# Swapping residues in a nanobody against a HicB-like antitoxin

The target is a bacterial protein containing a HicB-like antitoxin domain: MRITIELEREVDGRWIAEAPDFPGVLVYGQDETDALQRVQALALRCIAERLENGEVVPGLEHITFSVPDHAPVAVC

The starting binder is a 116-residue nanobody: QLQLVESGGGLVQAGGSMRLSCAASGTTFILEMGWHRQAPGKQRELVAKIVIGVAYYDDSVKGRFTISRDNTKNTVYLQMNSLKVEDTAVYYCAARLSLRVKGLYWGQGTQVTVSS

Backbone model:
Amino acid sequence: MRITIELEREVDGRWIAEAPDFPGVLVYGQDETDALQRVQALALRCIAERLENGEVVPGLEHITFSVPDHAPVAVC
Amino acid sequence: QLQLVESGGGLVQAGGSMRLSCAASGTTFILEMGWHRQAPGKQRELVAKIVIGVAYYDDSVKGRFTISRDNTKNTVYLQMNSLKVEDTAVYYCAARLSLRVKGLYWGQGTQVTVSS
């Protein structure tokens, strides 16, 4: 299972992160790393809830997060 | 198909108040809703937006304008108080569905005219 993460810096300097394939999985973070950690945790809790509700979730044997562009200010 | 319909514009005297509404249809989830404005001969500019209940305001409207969102109706409101002649513009509702989508969906716009 590949979970795509989108990250952006907001106009007020906070970071927002979303897992677009999981409706409503979005968070603010104080920085890029914080936003990424929070949205990854929320996405995993969403998957756990689906399993607890008896849903079949394919691809659980191998879970990866895909972050298309996260070149933070510290890296550049 | 996402559609945005603005209402509430018109003519108002300086110092007056006006409330704009924008109803969204055609989707169940919208990341961001907001308002932009365009005065004659100027670029369209962000006025206010709201994401996850967190509002942002342009400095020119802080303390005078309030954005709010009713998620049960997919409707965003802009309460405009202490209106100035320089607030005269076409006001556009804008929506962004997710961070995956870079563009905004736009309404048709509503004219706000502030007379002295």

The site lies mostly on target strands. Ile16, Leu26, Val27 and Tyr28 offer a largely hydrophobic surface, alongside acidic Glu6, Glu8, Glu10, Asp12, Glu18 and Asp21, and basic Arg14. Numbering runs sequentially along each chain, with no antibody scheme.

All structures here are computer models, and all effects on binding are predicted from them, not measured. Each mutant is built from and compared with the baseline, the best design so far.

## 1. I52V

How would you describe the impact of I52V on binding?

Negligible, by prediction, so the baseline stays. In CDR2, Ile52 rests against target Leu26, Val27 and Tyr28, while the shorter valine reaches only Leu26. The extra reach appears to add little here.

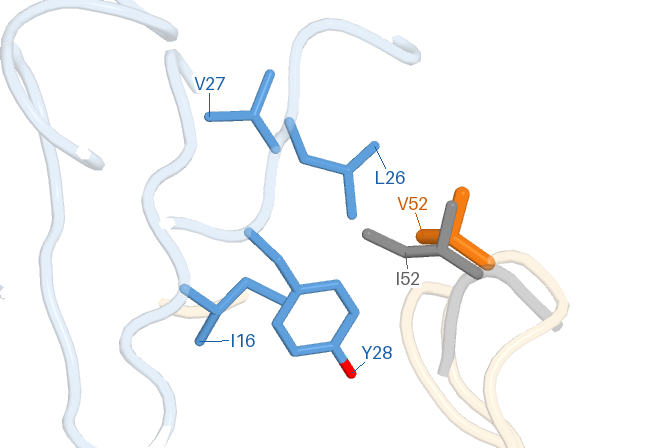
I52V near target Leu26, Val27 and Tyr28, with the old side chain gray, the new one orange and target residues blue. In every panel, a dashed line is a polar contact in that particular model; the description keeps to bonds found in a majority of the models.

## 2. V101D

Which direction does affinity move with V101D?

Nowhere; predicted affinity stays put, and the swap is not kept. Neither valine nor aspartate at this CDR3 position touches the target steadily, which may explain why the charge is tolerated. Binder Ile52 picks up target Ile16 without evident benefit.

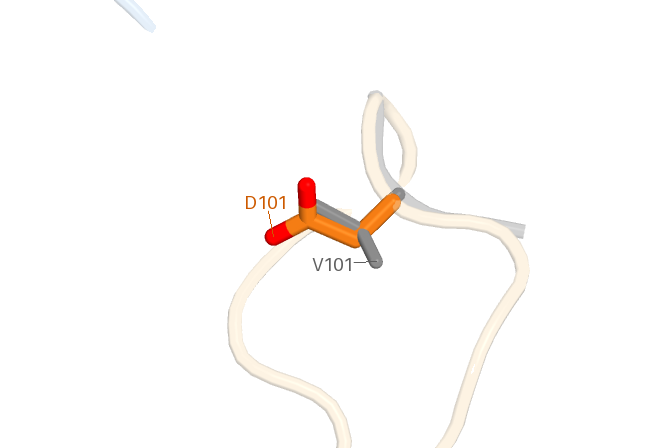
V101D, with no target residue close enough to draw.

## 3. R100T

Should I worry that R100T might wreck binding?

Yes, binding is predicted to worsen greatly. In CDR3, Arg100 lies against target Pro20 and forms a salt bridge with Asp21. Threonine is short and uncharged, so it presumably cannot replace that anchor, and the mutant has no reliable modelled pose.

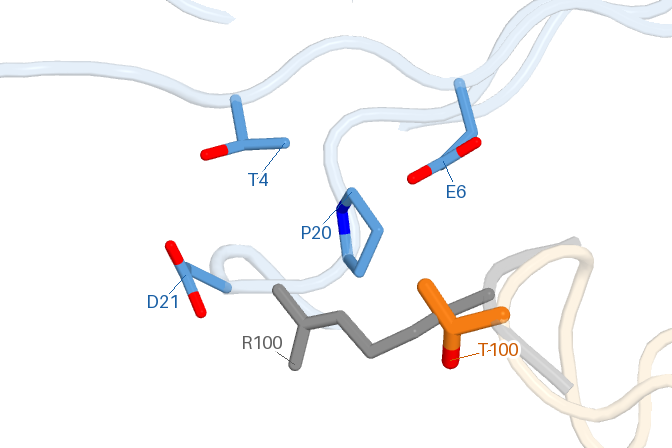
R100T near target Glu6, Pro20 and Asp21.

## 4. T28S

What impact does T28S have on binding?

Next to none is expected, and the starting design remains the baseline. The swap removes a methyl group in CDR1, at a position where neither side chain keeps contact with the target.

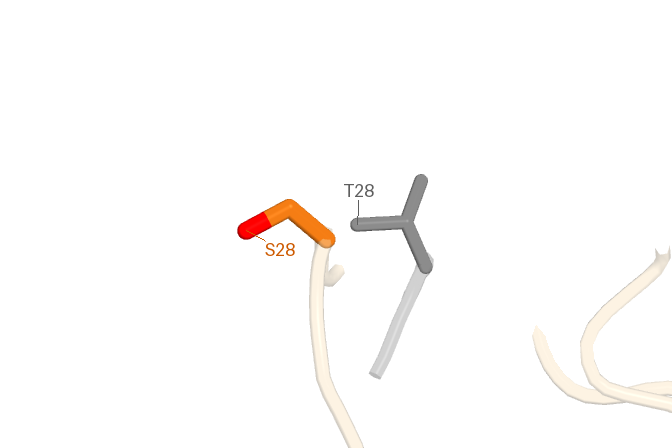
T28S, with no target residue within drawing range.

## 5. L31I

Which way does affinity go with L31I?

Upward in the prediction, and this mutant becomes the baseline. Both CDR1 side chains lean on target Leu26, but isoleucine branches nearer the backbone. Elsewhere, binder Tyr56 gains contact with target Asp12 and a hydrogen bond to Tyr28, and binder Ser98 gains a hydrogen bond to target Glu18. The new shape may help by reseating the neighbouring loops.

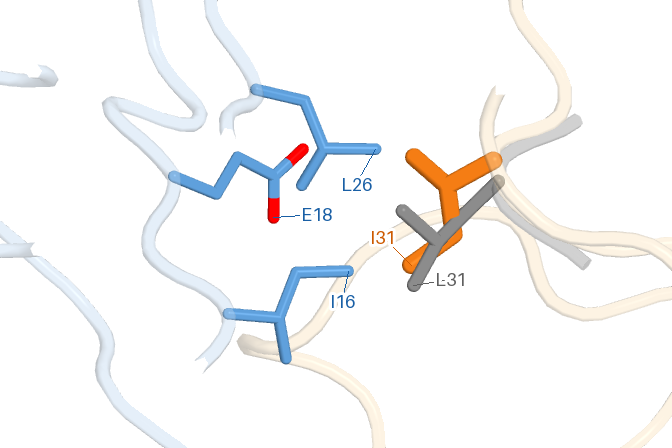
L31I near target Ile16, Glu18 and Leu26.

## 6. V51L+I52A+Y56D

I'm worried V51L+I52A+Y56D might spoil binding. Should I be?

No, binding is predicted to improve, and all three CDR2 swaps enter the baseline. Leu51 keeps valine's contact with target Tyr28 and extends to Ile16. Ala52 still meets target Leu26 and Tyr28 but gives up Val27.

Binder Tyr56 lies along target Glu10, Val11 and Asp12, with hydrogen bonds to Asp12, Arg14 and Tyr28. Aspartate trades these for a salt bridge to Arg14, despite the like charges of Glu10 and Asp12 nearby. Elsewhere, binder Phe29 gains target Pro23, and binder Leu99 loses target Leu26. Fuller hydrophobic packing or the new charge pair could explain the gain, but no single swap can be credited.

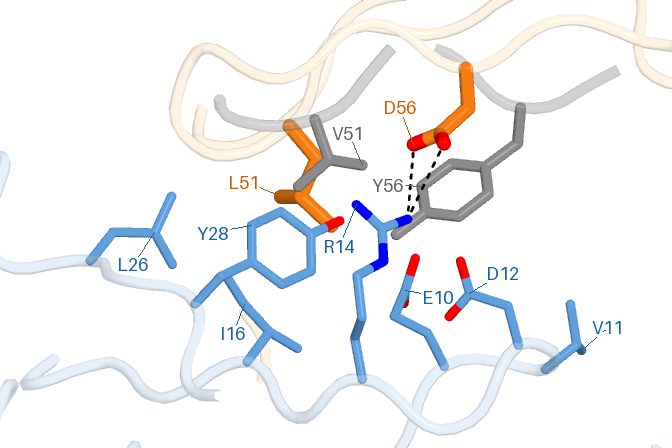
Y56D and V51L near target Glu10, Asp12, Arg14, Ile16 and Tyr28.

## 7. R100K

How would you describe the effect of R100K on binding?

Negative, by prediction, so Arg100 stays. Lysine retains arginine's contacts with target Glu6 and Pro20 but loses the salt bridge to Asp21. Binder Ser98 also loses its bond to target Glu18, though binder Leu51 gains target Leu26. Charge alone seems insufficient: arginine's longer reach and broad guanidinium group probably matter.

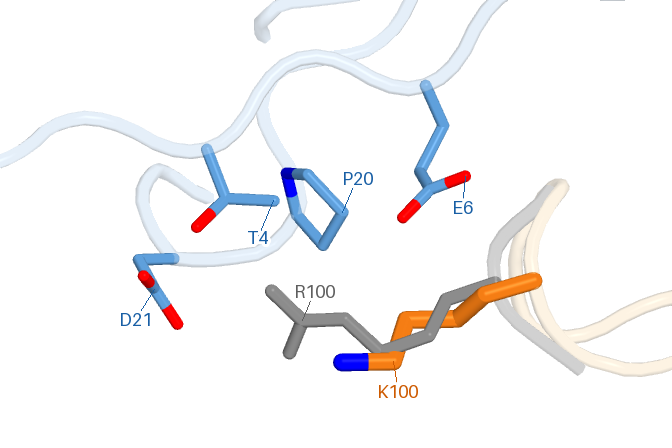
R100K beside target Glu6, Pro20 and Asp21.

## 8. I31V+L51F+D56E

Where does affinity move with I31V+L51F+D56E?

Far downward, the prediction says. In the baseline, Ile31 touches target Leu26, Leu51 touches target Ile16 and Tyr28, and Asp56 pairs with target Arg14. The mutant shrinks the first side chain and enlarges the other two, perhaps upsetting a close fit. It cannot be placed reliably on the target, so the cause stays unresolved.

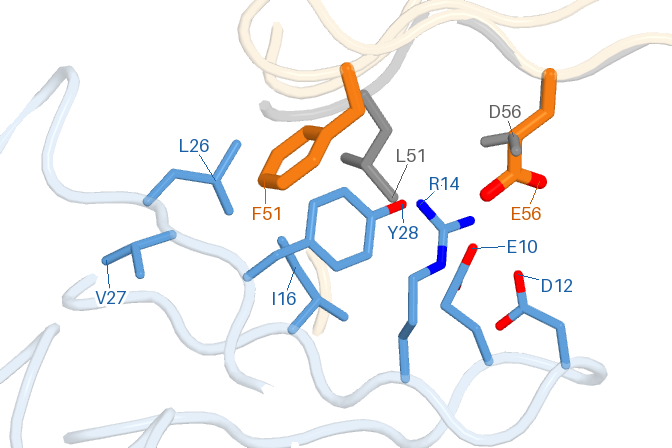
L51F and D56E laid onto the baseline's pose, near target Arg14, Ile16, Leu26 and Tyr28.

## 9. L51H

Is there reason to fear for binding with L51H?

Yes, a large loss is predicted. Like leucine, histidine touches target Ile16, but it replaces packing against Tyr28 with a hydrogen bond. A polar ring is apparently a poor substitute for an aliphatic side chain on this hydrophobic patch.

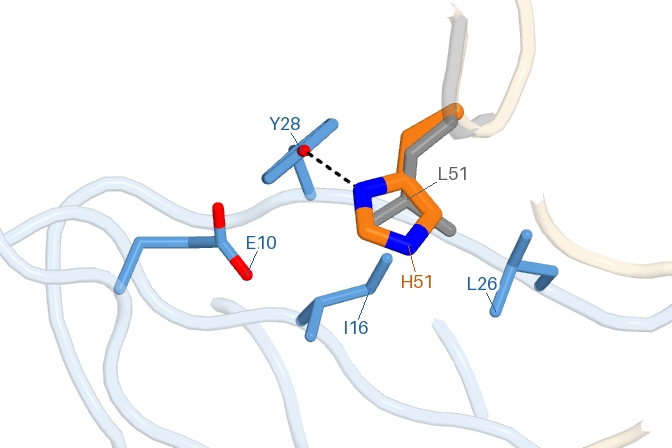
L51H near target Ile16, Leu26 and Tyr28.

## 10. L99K

What is the impact of L99K on binding?

Strongly negative in the model, with no dependable pose. In CDR3, Leu99 nestles among target Glu6, Glu8, Ile16, Ala17 and Glu18, and makes a backbone hydrogen bond to Glu18. Those glutamates might seem to invite lysine, but leucine probably fits against their nonpolar stems and Ile16, where burying a charge would be costly.

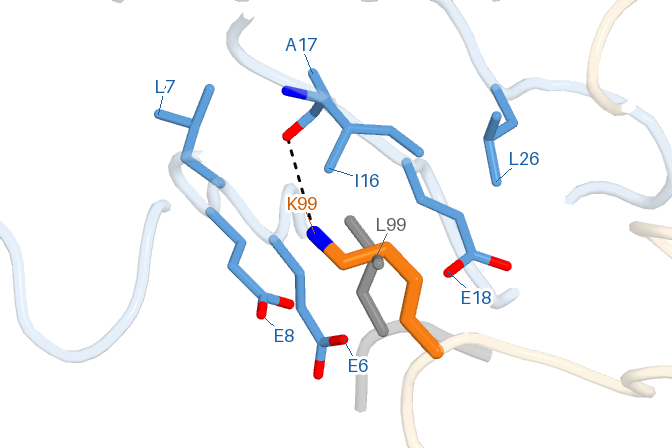
L99K among target Glu6, Glu8, Ile16, Ala17 and Glu18.

## 11. S98Y

Which direction does S98Y take affinity?

Steeply downward, as computed. In CDR3, Ser98 hydrogen-bonds to target Glu18, which tyrosine only grazes. Binder Arg100 loses both target Pro20 and Asp21, and binder Ala52 loses target Tyr28, although binder Leu51 gains target Leu26. The bulky ring may push CDR3 out of position.

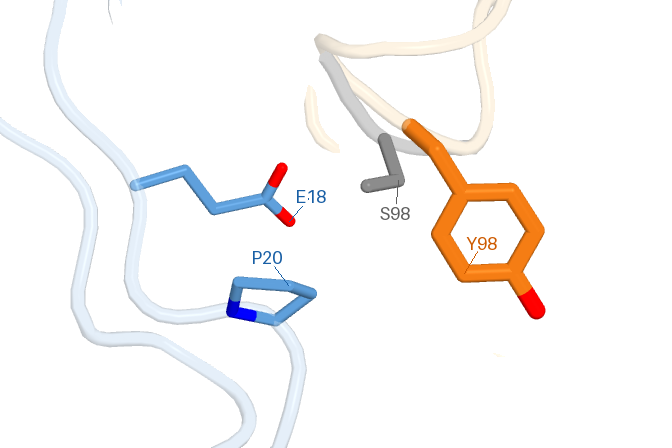
S98Y near target Glu18 and Pro20.

## 12. I31R+V54F+S98N

Should I be concerned about binding with I31R+V54F+S98N?

Yes, it is expected to be much weaker. The swaps put a charge where Ile31 meets target Leu26, a large ring where Val54 meets target Tyr28, and an amide where Ser98 bonds to target Glu18. Any of these could do harm, and no trustworthy pose emerges to suggest which.

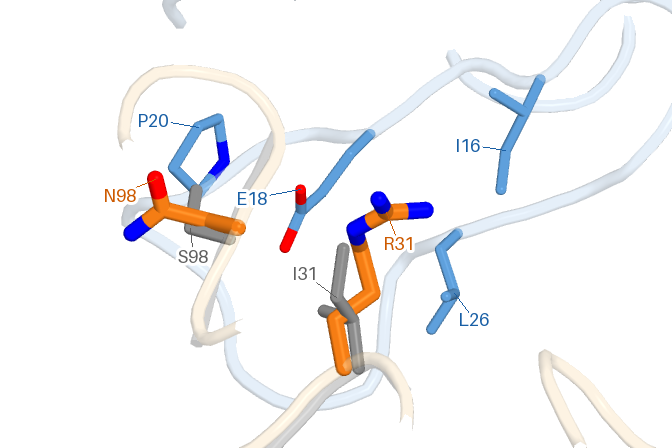
I31R and S98N near target Ile16, Glu18, Pro20 and Leu26.

## 13. S98D

How would you rate the effect of S98D on binding?

Very negative, by prediction. Serine's hydroxyl can donate a hydrogen bond to target Glu18, whereas aspartate would face it with a like charge. Repulsion is a plausible cause, though the mutant's placement is too uncertain to show it.

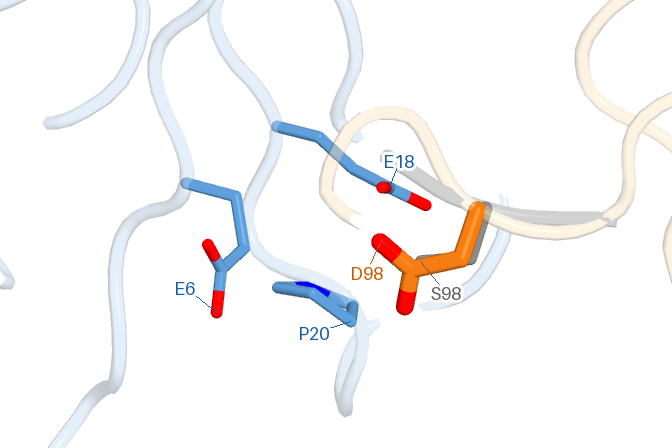
S98D laid onto the baseline's pose, near target Glu6, Glu18 and Pro20.

## 14. R96Y

Which way does affinity shift with R96Y?

Predicted affinity falls sharply, and the model settles on no clear pose. In CDR3, Arg96 forms a salt bridge with target Glu8. Neutral tyrosine cannot supply that pairing, which likely accounts for the loss.

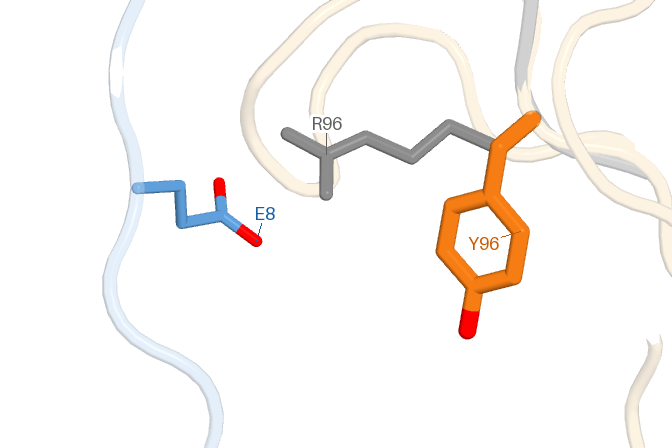
R96Y laid onto the baseline's pose, near target Glu8.

## 15. E32M

I'm worried E32M might wreck binding. Should I be?

No, stronger binding is predicted, and Met32 joins the baseline. Neither side chain at this CDR1 position contacts the target steadily. Elsewhere, binder Lys49 gains a hydrogen bond to target Tyr28 while nearing the like charge of Arg14. Binder Leu51 gains target Leu26, and binder Ala52 loses target Tyr28.

The benefit looks indirect. Glu32 lies near target Glu10 in the starting design, so removing its charge may ease repulsion, but the contacts do not settle this.

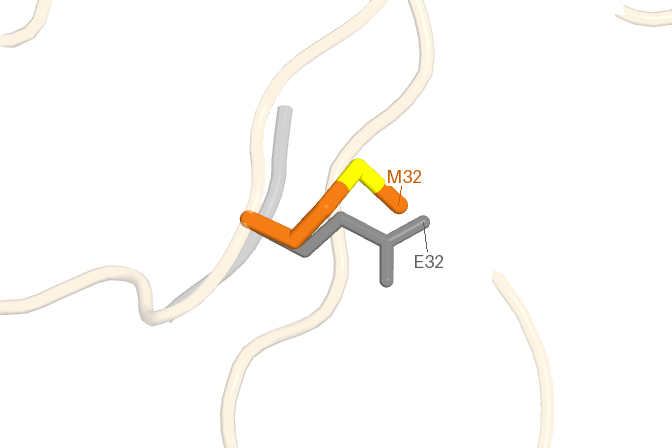
E32M, with no target residue near enough to show.

## 16. R96H

How would you describe the impact of R96H?

Negative for predicted binding, so Arg96 stays. Histidine, shorter and mostly neutral, loses the salt bridge to target Glu8 and makes no lasting contact in its place. Binder Ile31 gains target Glu18, but binder Ala52 and Leu99 lose target Val27 and Ala17, respectively.

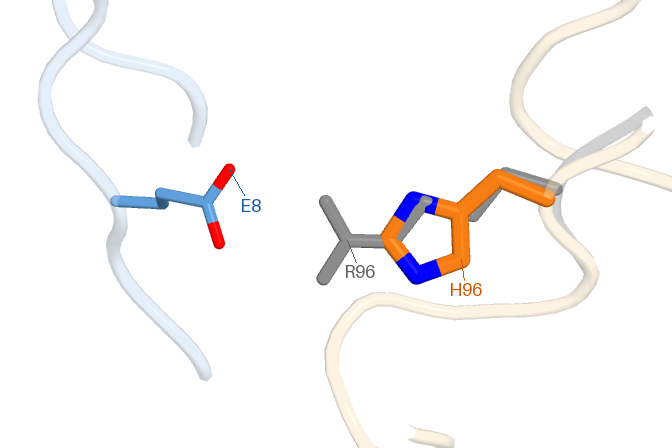
R96H near target Glu8.

## 17. R96V

Where does R96V send affinity?

Far downward, by prediction. Valine holds no contact with the target, binder Ala52 loses target Val27, and binder Ser98 loses its bond to target Glu18. Binder Lys102 takes over the salt bridge to target Glu8 without rescuing the mutant, suggesting that the position of the positive charge matters.

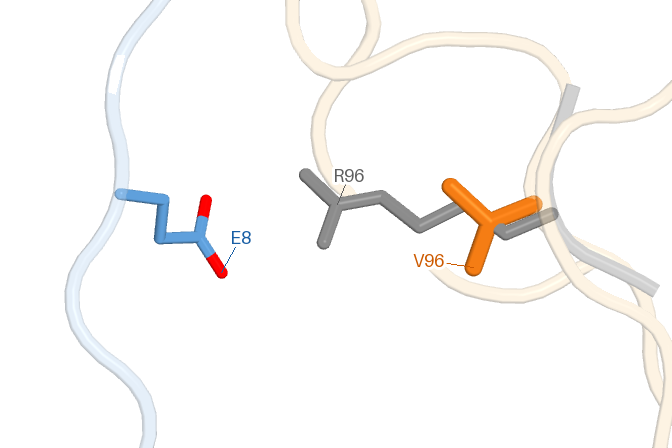
R96V beside target Glu8.

## 18. L51V+A52I+D56Y

Should I worry about binding with L51V+A52I+D56Y?

Yes, it is predicted to worsen. These swaps restore the starting CDR2. Val51 keeps target Ile16 and Tyr28 but loses Leu26, while Ile52 adds target Tyr28. Tyr56 touches target Val11 in place of the salt bridge to Arg14. Binder Lys49 no longer sits near target Arg14 and loses its bond to Tyr28. This agrees with mutant 6, again without separating the three swaps.

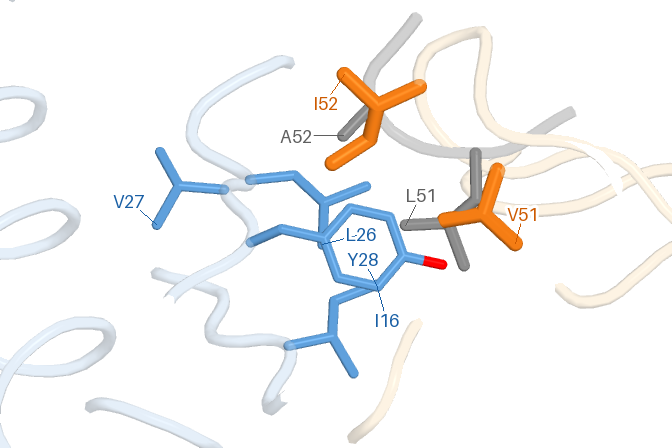
L51V and A52I near target Ile16, Leu26, Val27 and Tyr28.

## The best design and what the target wants

The best design carries L31I+E32M+V51L+I52A+Y56D and has a confidently modelled interface, with predicted binding far better than at the start.

Its sequence is: QLQLVESGGGLVQAGGSMRLSCAASGTTFIIMMGWHRQAPGKQRELVAKILAGVADYDDSVKGRFTISRDNTKNTVYLQMNSLKVEDTAVYYCAARLSLRVKGLYWGQGTQVTVSS

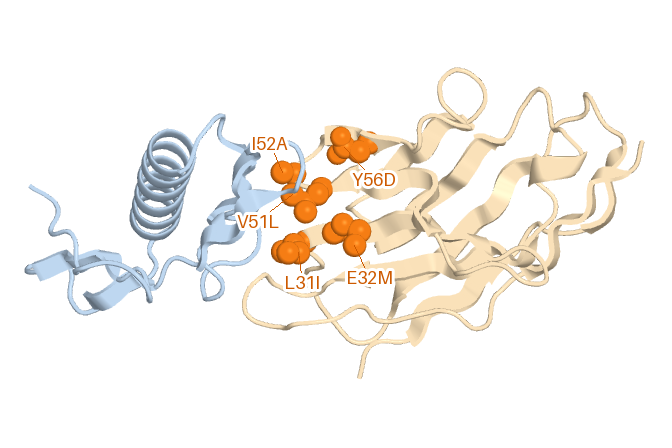
The whole final complex, with the target pale blue, the binder pale orange and side chains that differ from the start as orange spheres.

In CDR3, the predictions favor arginines at 96 and 100 to pair with target Glu8 and Asp21. Between them, they favor a small hydrogen-bond donor, Ser98, facing target Glu18, and a nonpolar Leu99 lying across the target strands.

In CDR1 and CDR2, they favor aliphatic side chains, Ile31 and Leu51, on the target patch of Ile16, Leu26 and Tyr28. Leu51 is favored as a set with Ala52 and with Asp56, which pairs with target Arg14. Methionine is preferred to glutamate at binder position 32. Binder Phe29, Lys49 and Val54 complete the interface, though none is tested alone.

The predictions argue against replacing either arginine, even with lysine at 100, and against bulk or negative charge at 98, lysine at 99 and histidine at 51.